Biochemist: The target is a DUF503 domain-containing protein from Myxococcia: MVVGVCQISLSLPGVTSLKAKRSIIRKVLDRTANRFNVSVAEVGQQDAHRQATLGFAVVSGDRRHANSMLDSIAAFVEGSADAVVLDRSTELVSMGDVGDWTD

The starting minibinder is: MSIEEKVEELIEEIFSLPDEEKGDKVAKSLQESKEWVKEEGTEEAFEFQSVFLKELIAKAKKERKEKKKKKEKNQ

The predicted pose of the binder on its target:
């Protein structure tokens, strides 16, 4: 069993208040959770008006499927927010299996 | 108990389990947190989910680094 996690940092050009940012991010999180079998939340930069850091996690029995899901979710989030991706990191952690997979 | 402390306990519980049980516990905990947010939508539920994901991501990164260190030591 594999847990895939991803952290993505977004720029939100055109957002001028923290209230507007939070509304946008809440909608993105809701849409993402409804579209995919995923746990997703804002995990950093909660006080920034024009930036957000989102985290998400998937569980799968297959590393390729977990990675494919994470890629699809990241693309969906980017499109949903009208955002510019600043940074993205992905980790796959084997839970009881010794994997050499490092991407 | 604060949300950070509750999450830390959950993370420690997960990673103290035998490897074969860790995945199921993570999956169940992620699902329960998601359901709590969906059903109640309280600030507490959202904060728990945020902190849990943040700490899970941090733990995953730490575990990958420790595996790299062990490989390098074993030559």
């Amino acid at each position: 069993m594999v847990v895939g996690v991803c952290q993505i940092s977004l720029s939100l050009p055109g957002v001028t208040s923290l209230k507007a940012k939070r509304s946008i991010i809440r909608k993105v999180l809701d849409r993402t959770a409804n579209r995919f079998n995923v746990s997703v939340a804002e995990v950093g930069q909660q006080d920034a008006h024009r930036q957000a850091t989102l985290g998400f996690a998937v569980v799968s029995g297959d590393r390729r499927h977990a990675n494919s899901m994470l890629d699809s979710i990241a693309a969906f989030v980017e499109g949903s927010a009208d955002a510019v991706v600043l940074d993205r990191s992905t980790e796959l952690v084997s839970m009881g299996d010794v994997g050499d997979w490092t991407d | 108990m604060s949300i950070e402390e509750k999450v830390e306990e959950l993370i420690e519980e997960i990673f103290s389990l035998p490897d074969e049980e860790k995945g199921d516990k993570v999956a169940k905990s992620l699902q329960e947190s998601k359901e709590w947010v969906k059903e109640e939508g309280t600030e507490e539920a959202f904060e728990f989910q945020s902190v849990f994901l943040k700490e899970l991501i941090a733990k995953a990164k730490k575990e990958r680094k420790e595996k790299k260190k062990k490989k390098e030591k074993n030559q």

Where do they meet?

Structural biologist: Mainly where binder helices 2 and 3 cover the target's strands, including Val3, Val5, Ala41, Ala57 and Val59, with polar Asn37 and Glu91 nearby. All structures and outcomes here are computed, and no affinity is measured.

Biochemist: The first design mutates the binder with p.Asp24Met and p.Lys54Ile. What happens?

Structural biologist: Asp24 grazes target Met1, and Lys54 rests against target Val43. The predicted effect is neutral, so the start remains the running best. Both replacements keep the same partners, suggesting that extra hydrophobicity offers little here.

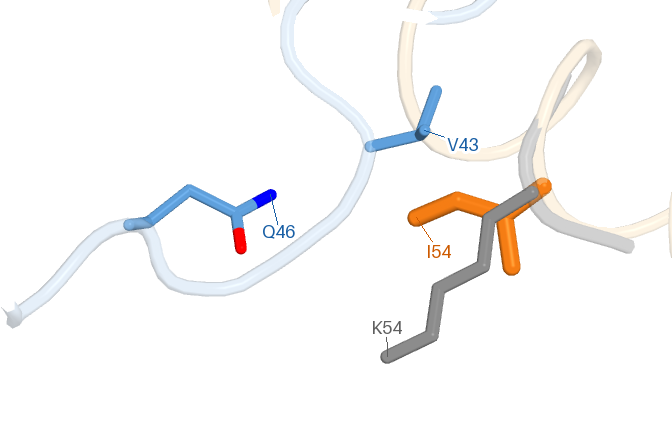
Binder mutation p.Lys54Ile beside target Val43 and Gln46, with the old side chain gray, the new one orange and target residues blue. In every panel, a dashed line is a polar contact in that particular model; a bond that most other predictions lack is treated as absent in the text.

Biochemist: What about p.Val26Arg with p.Lys54Asn?

Structural biologist: Val26 sits against target Val3 and Met95, and Lys54 against Val43. The pair is predicted to impair binding severely. No reliable pose emerges. A long, charged arginine probably suits that nonpolar patch poorly, though the asparagine may contribute.

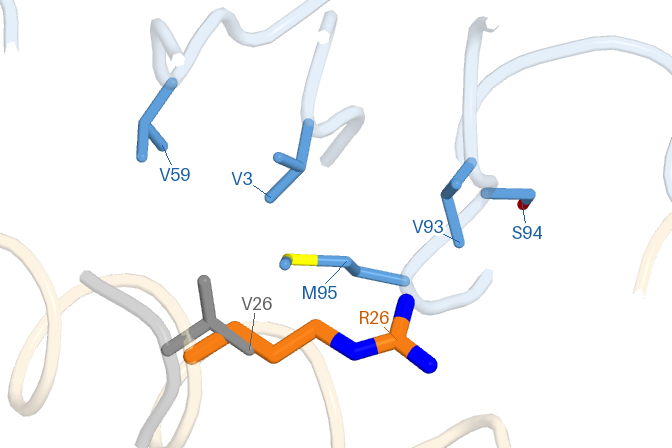
Mutation p.Val26Arg near target Val3, Val59 and Met95.

Biochemist: And p.Phe46Tyr with p.Arg64Lys, both in helix 3?

Structural biologist: Phe46 leans on target Arg26, while Arg64 forms a salt bridge with target Glu91. The predicted effect is positive, making this the running best. Tyr46 retains its partner. Lys64 keeps the bridge, hydrogen-bonds to the target's Leu92 backbone and touches Val93, despite approaching the target's positive Arg63. Those additions may help, but neither mutation is isolated.

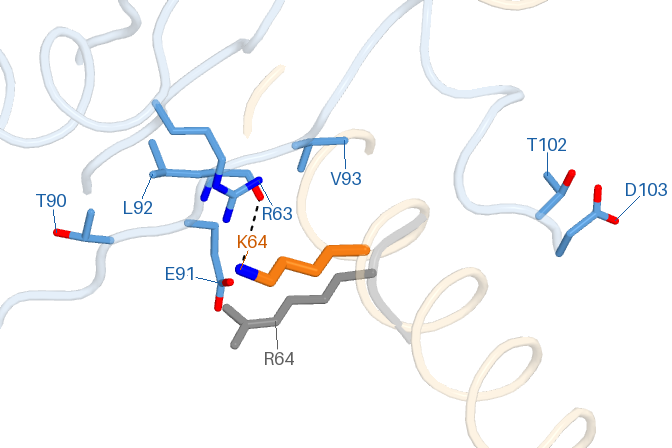
Mutation p.Arg64Lys near target Arg63, Glu91, Leu92 and Val93.

Biochemist: From there, p.Tyr46Glu and p.Ser50Tyr?

Structural biologist: Tyr46 lies against target Arg26, and Ser50 hydrogen-bonds to target Gln46 and the Glu42 backbone. The calculation strongly disfavors this design. Glu46 finds no lasting partner, and Tyr50 contacts target Glu42, Val43 and Gln46 without the hydrogen bonds. Binder Lys34 also loses contacts. A bulky ring may be a poor substitute for serine's closely placed hydroxyl.

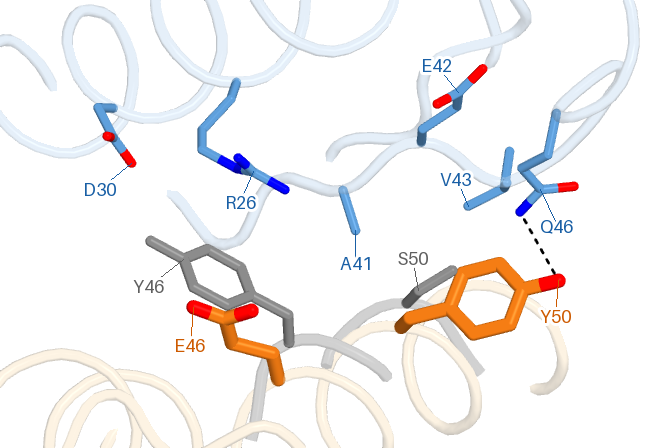
Mutations p.Ser50Tyr and p.Tyr46Glu near target Arg26, Glu42, Val43 and Gln46.

Biochemist: How do p.Ser50Ala and p.Leu53Ala fare?

Structural biologist: Ser50 makes those hydrogen bonds, and Leu53 covers target Ser39, Val40, Ala41 and Phe56. This is expected to reduce affinity sharply. The binder's placement becomes uncertain, plausibly because a hydroxyl and a central hydrophobic anchor disappear together.

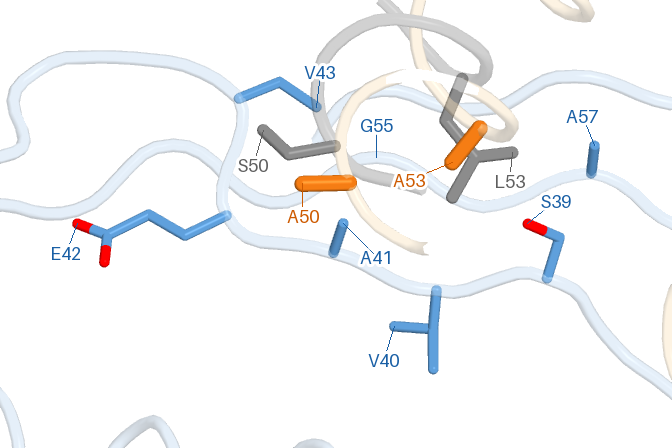
Mutations p.Leu53Ala and p.Ser50Ala near target Ser39, Val40, Ala41 and Glu42.

Biochemist: What of p.Ala27Gln with p.Tyr46Leu?

Structural biologist: Ala27 touches target Val59, and Tyr46 target Arg26. Predicted binding is about unchanged, so neither is kept. Gln27 still meets Val59, while Leu46 only brushes Arg26. The ring seems dispensable, unless the mutations offset each other.

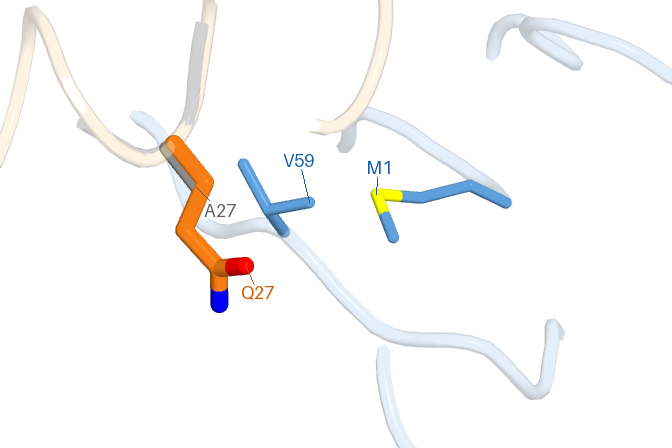
Mutation p.Ala27Gln beside target Met1 and Val59.

Biochemist: Next, p.Leu30Gln, p.Lys34Tyr and p.Lys61Leu?

Structural biologist: Leu30 contacts target Ser39 and Ala57. Lys34 hydrogen-bonds to target Asn37 and touches Val38, while Lys61 hydrogen-bonds to target Gln7 and Ser89 and lies against Glu91. The predicted effect is strongly negative. No dependable complex is modelled. Making a hydrophobic contact polar while removing both lysines' amino groups offers several possible causes.

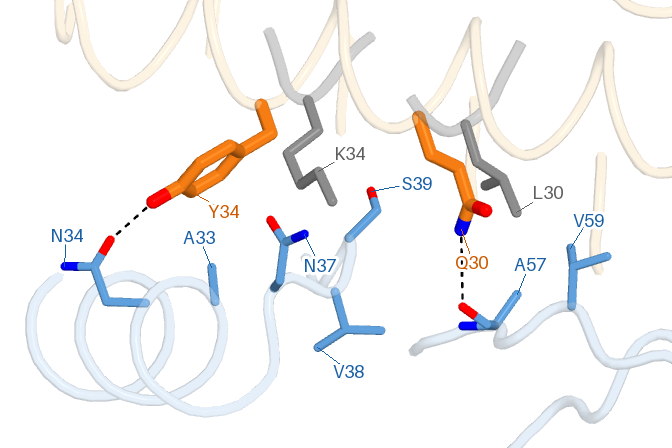
Mutations p.Lys34Tyr and p.Leu30Gln near target Asn37, Val38, Ser39 and Ala57.

Biochemist: And p.Val26Asn, p.Gln49Tyr and p.Ile57Asp?

Structural biologist: Val26 meets target Val3 and Val59; Gln49 hydrogen-bonds to target Ser39 and touches Ala41; Ile57 covers target Val5, Gln7 and Gly55. The combination is predicted to diminish binding greatly. The pose is unresolved. Burying asparagine and charged aspartate against valines would cost hydration with little in return, a likely contributor.

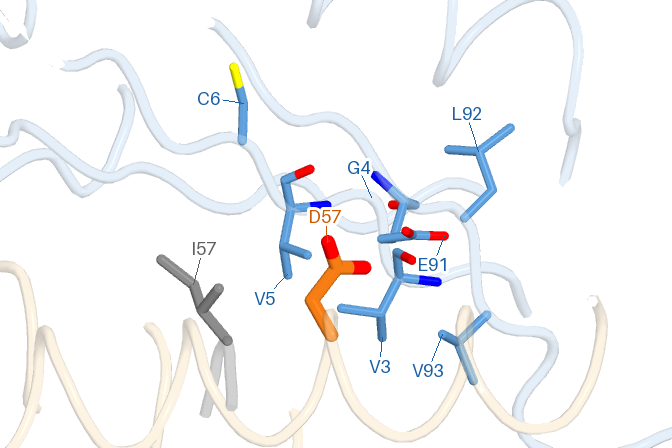
Mutation p.Ile57Asp, laid onto the earlier design's pose, near target Val3, Val5 and Val93.

Biochemist: What happens with p.Val26Ile and p.Ala27Gln?

Structural biologist: Both original residues touch target Val59, and Val26 also reaches Val3. This design is expected to enhance affinity and becomes the running best. Those partners persist, while binder Tyr46 gains a hydrogen bond to target Asp30 and binder Lys34 reaches Ser39. Isoleucine may fill the nonpolar patch better. Gln27 brought no gain alongside Leu46, but that doesn't settle the credit.

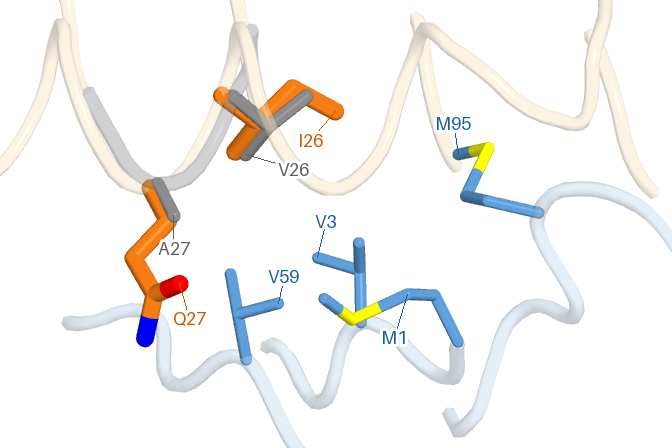
Mutations p.Val26Ile and p.Ala27Gln near target Met1, Val3 and Val59.

Biochemist: Then p.Leu56Gln with p.Asn74Asp?

Structural biologist: Leu56 skims target Ala57, and Asn74 has no persistent partner. The calculation disfavors the pair. Gln56 grazes target Val5 and Asp74 stays free, while binder Ile26, Lys34 and Lys61 each lose contact with a partner. Leu56 may support its neighbors' packing, though the contacts leave the cause unclear.

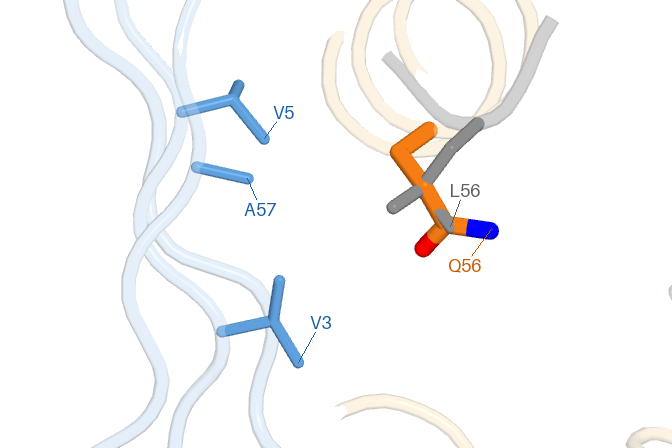
Mutation p.Leu56Gln near target Val3, Val5 and Ala57.

Biochemist: How about p.Leu30Met and p.Ile57Thr?

Structural biologist: Leu30 lies over target Ser39 and Ala57, and Ile57 over Val5, Gln7 and Gly55. They are predicted to impair binding substantially. Met30 trades Ala57 for target Val38, Thr57 retains only Val5, and binder Lys34 loses contacts with Asn37. The original branched hydrocarbons probably fit this surface more fully.

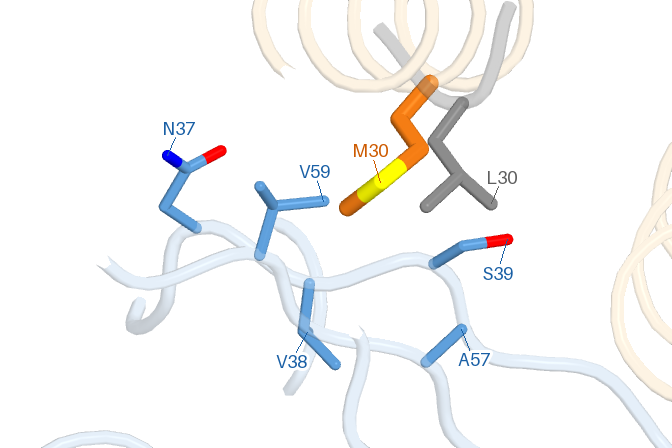
Mutation p.Leu30Met near target Val38, Ser39 and Ala57.

Biochemist: And p.Asp19Glu, p.Ala60Val and p.Lys61Arg?

Structural biologist: Asp19 shares a backbone hydrogen bond with target Gly96. Ala60 only just reaches target Val5 and Val93, and Lys61 engages Gln7, Ser89 and Glu91. The trio is predicted to boost binding and becomes the running best. Glu19 rests against Gly96, Arg61 preserves the lysine's interactions, and Val60 nestles among target Val3, Val5 and Val93. Filling that hydrophobic space is a plausible explanation, though not an isolated one.

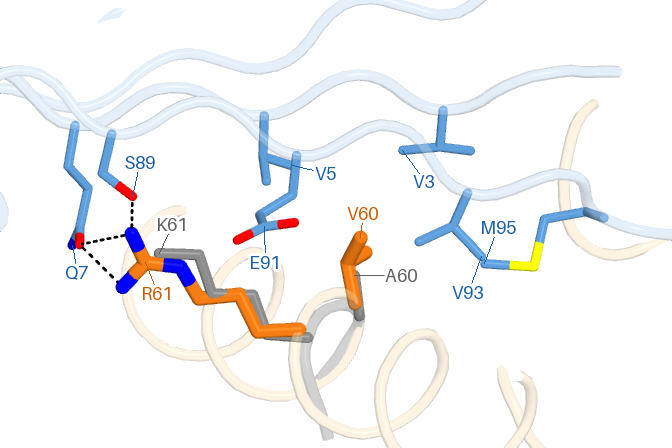
Mutations p.Lys61Arg and p.Ala60Val near target Val3, Val5, Gln7, Ser89, Glu91 and Val93.

Biochemist: What do p.Glu21Tyr, p.Ser33Val and p.Glu39Lys do?

Structural biologist: None of these helix 2 residues consistently touches the target. The calculation is essentially indifferent, and the running best stands. The replacements also stay off the interface, which probably explains it.

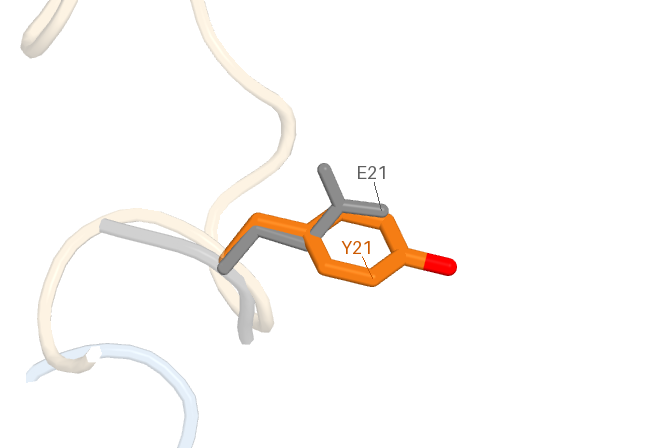
Mutation p.Glu21Tyr, with no target residue close enough to draw.

Biochemist: And p.Glu21Tyr with p.Lys25Arg?

Structural biologist: Glu21 and Lys25 both lack regular target partners. Expected affinity stays about level, so these are left behind too. Neither replacement finds a partner, and contacts elsewhere shift only a little.

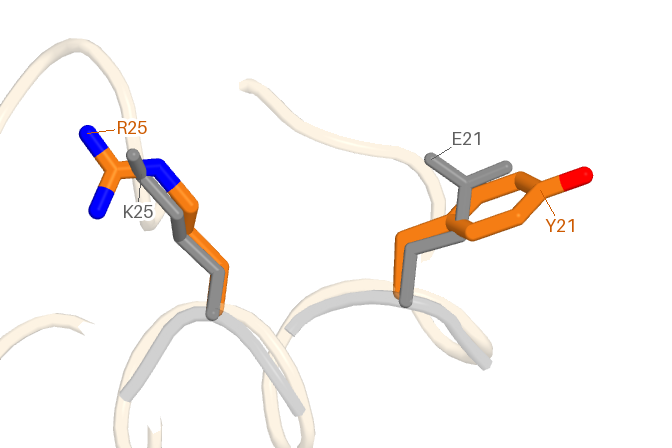
Mutations p.Glu21Tyr and p.Lys25Arg, with no target residue close enough to draw.

Biochemist: What about p.Gln27Asn, p.Leu53Phe and p.Val60Phe?

Structural biologist: Gln27 touches target Val59, Leu53 covers the Ser39 to Ala41 stretch and Phe56, and Val60 sits among the target valines. The predicted effect is heavily negative. Asn27 keeps Val59, Phe53 spreads to target Val43, Gly55 and Ala57, and Phe60 reaches Met95. However, binder Ile26, Lys34 and Ile57 lose contacts, so the rings may prop the helices away from their best fit.

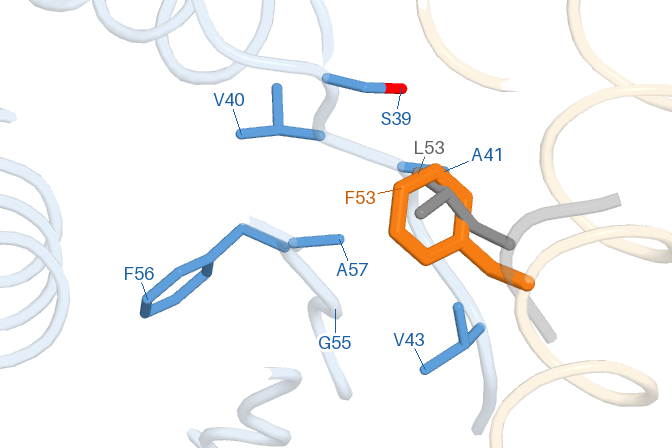
Mutation p.Leu53Phe near target Ser39, Ala41, Val43, Gly55 and Ala57.

Biochemist: And p.Ser2Thr, p.Glu21Tyr and p.Glu63Met?

Structural biologist: Ser2 and Glu21 make no sustained target contact, while Glu63 brushes target Val93 and Met95. Predicted binding hardly changes, and none is retained. Thr2 and Tyr21 remain unengaged. Met63 settles against both target residues, apparently without benefit.

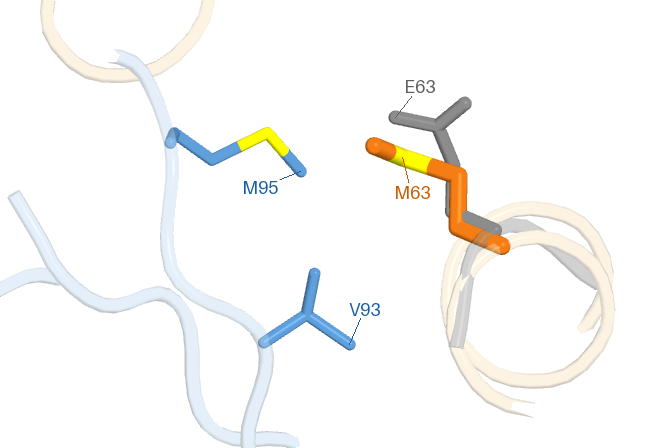
Mutation p.Glu63Met beside target Val93 and Met95.

Biochemist: Which design is best overall?

Structural biologist: The one combining p.Asp19Glu, p.Val26Ile, p.Ala27Gln, p.Phe46Tyr, p.Ala60Val, p.Lys61Arg and p.Arg64Lys. It is predicted to improve binding greatly over the start, with a confidently modelled interface.

Its sequence is: MSIEEKVEELIEEIFSLPEEEKGDKIQKSLQESKEWVKEEGTEEAYEFQSVFLKELIAKVRKEKKEKKKKKEKNQ

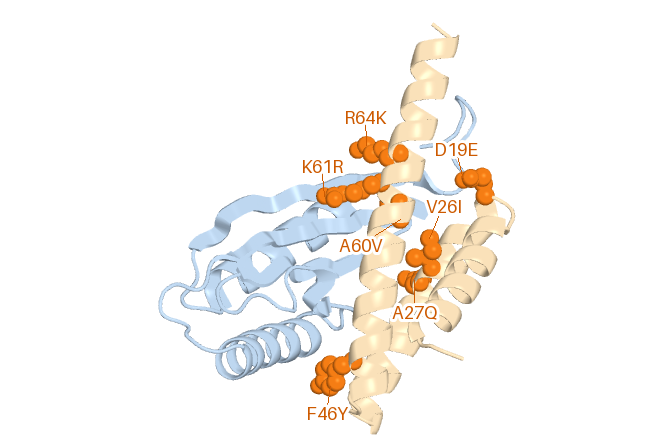
The final complex, with the target pale blue, the binder pale orange and side chains that differ from the start as orange spheres.

Biochemist: So what does this target want?

Structural biologist: The predictions favor medium, branched hydrophobic side chains over its strands: binder Ile26, Leu30, Leu53, Ile57 and Val60, with Leu56 alongside. Around them, they favor hydrogen-bonding groups: binder Lys34 at target Asn37, Gln49 at Ser39, Ser50 at the Glu42 backbone and Arg61 at Gln7 and Ser89, plus Lys64 pairing with Glu91.

Mutations came in groups, so individual roles remain inferences. Still, the calculations argue against polar or charged residues in the hydrophobic center, shrinking Leu53, replacing Ser50, or putting large rings at binder positions 53 and 60.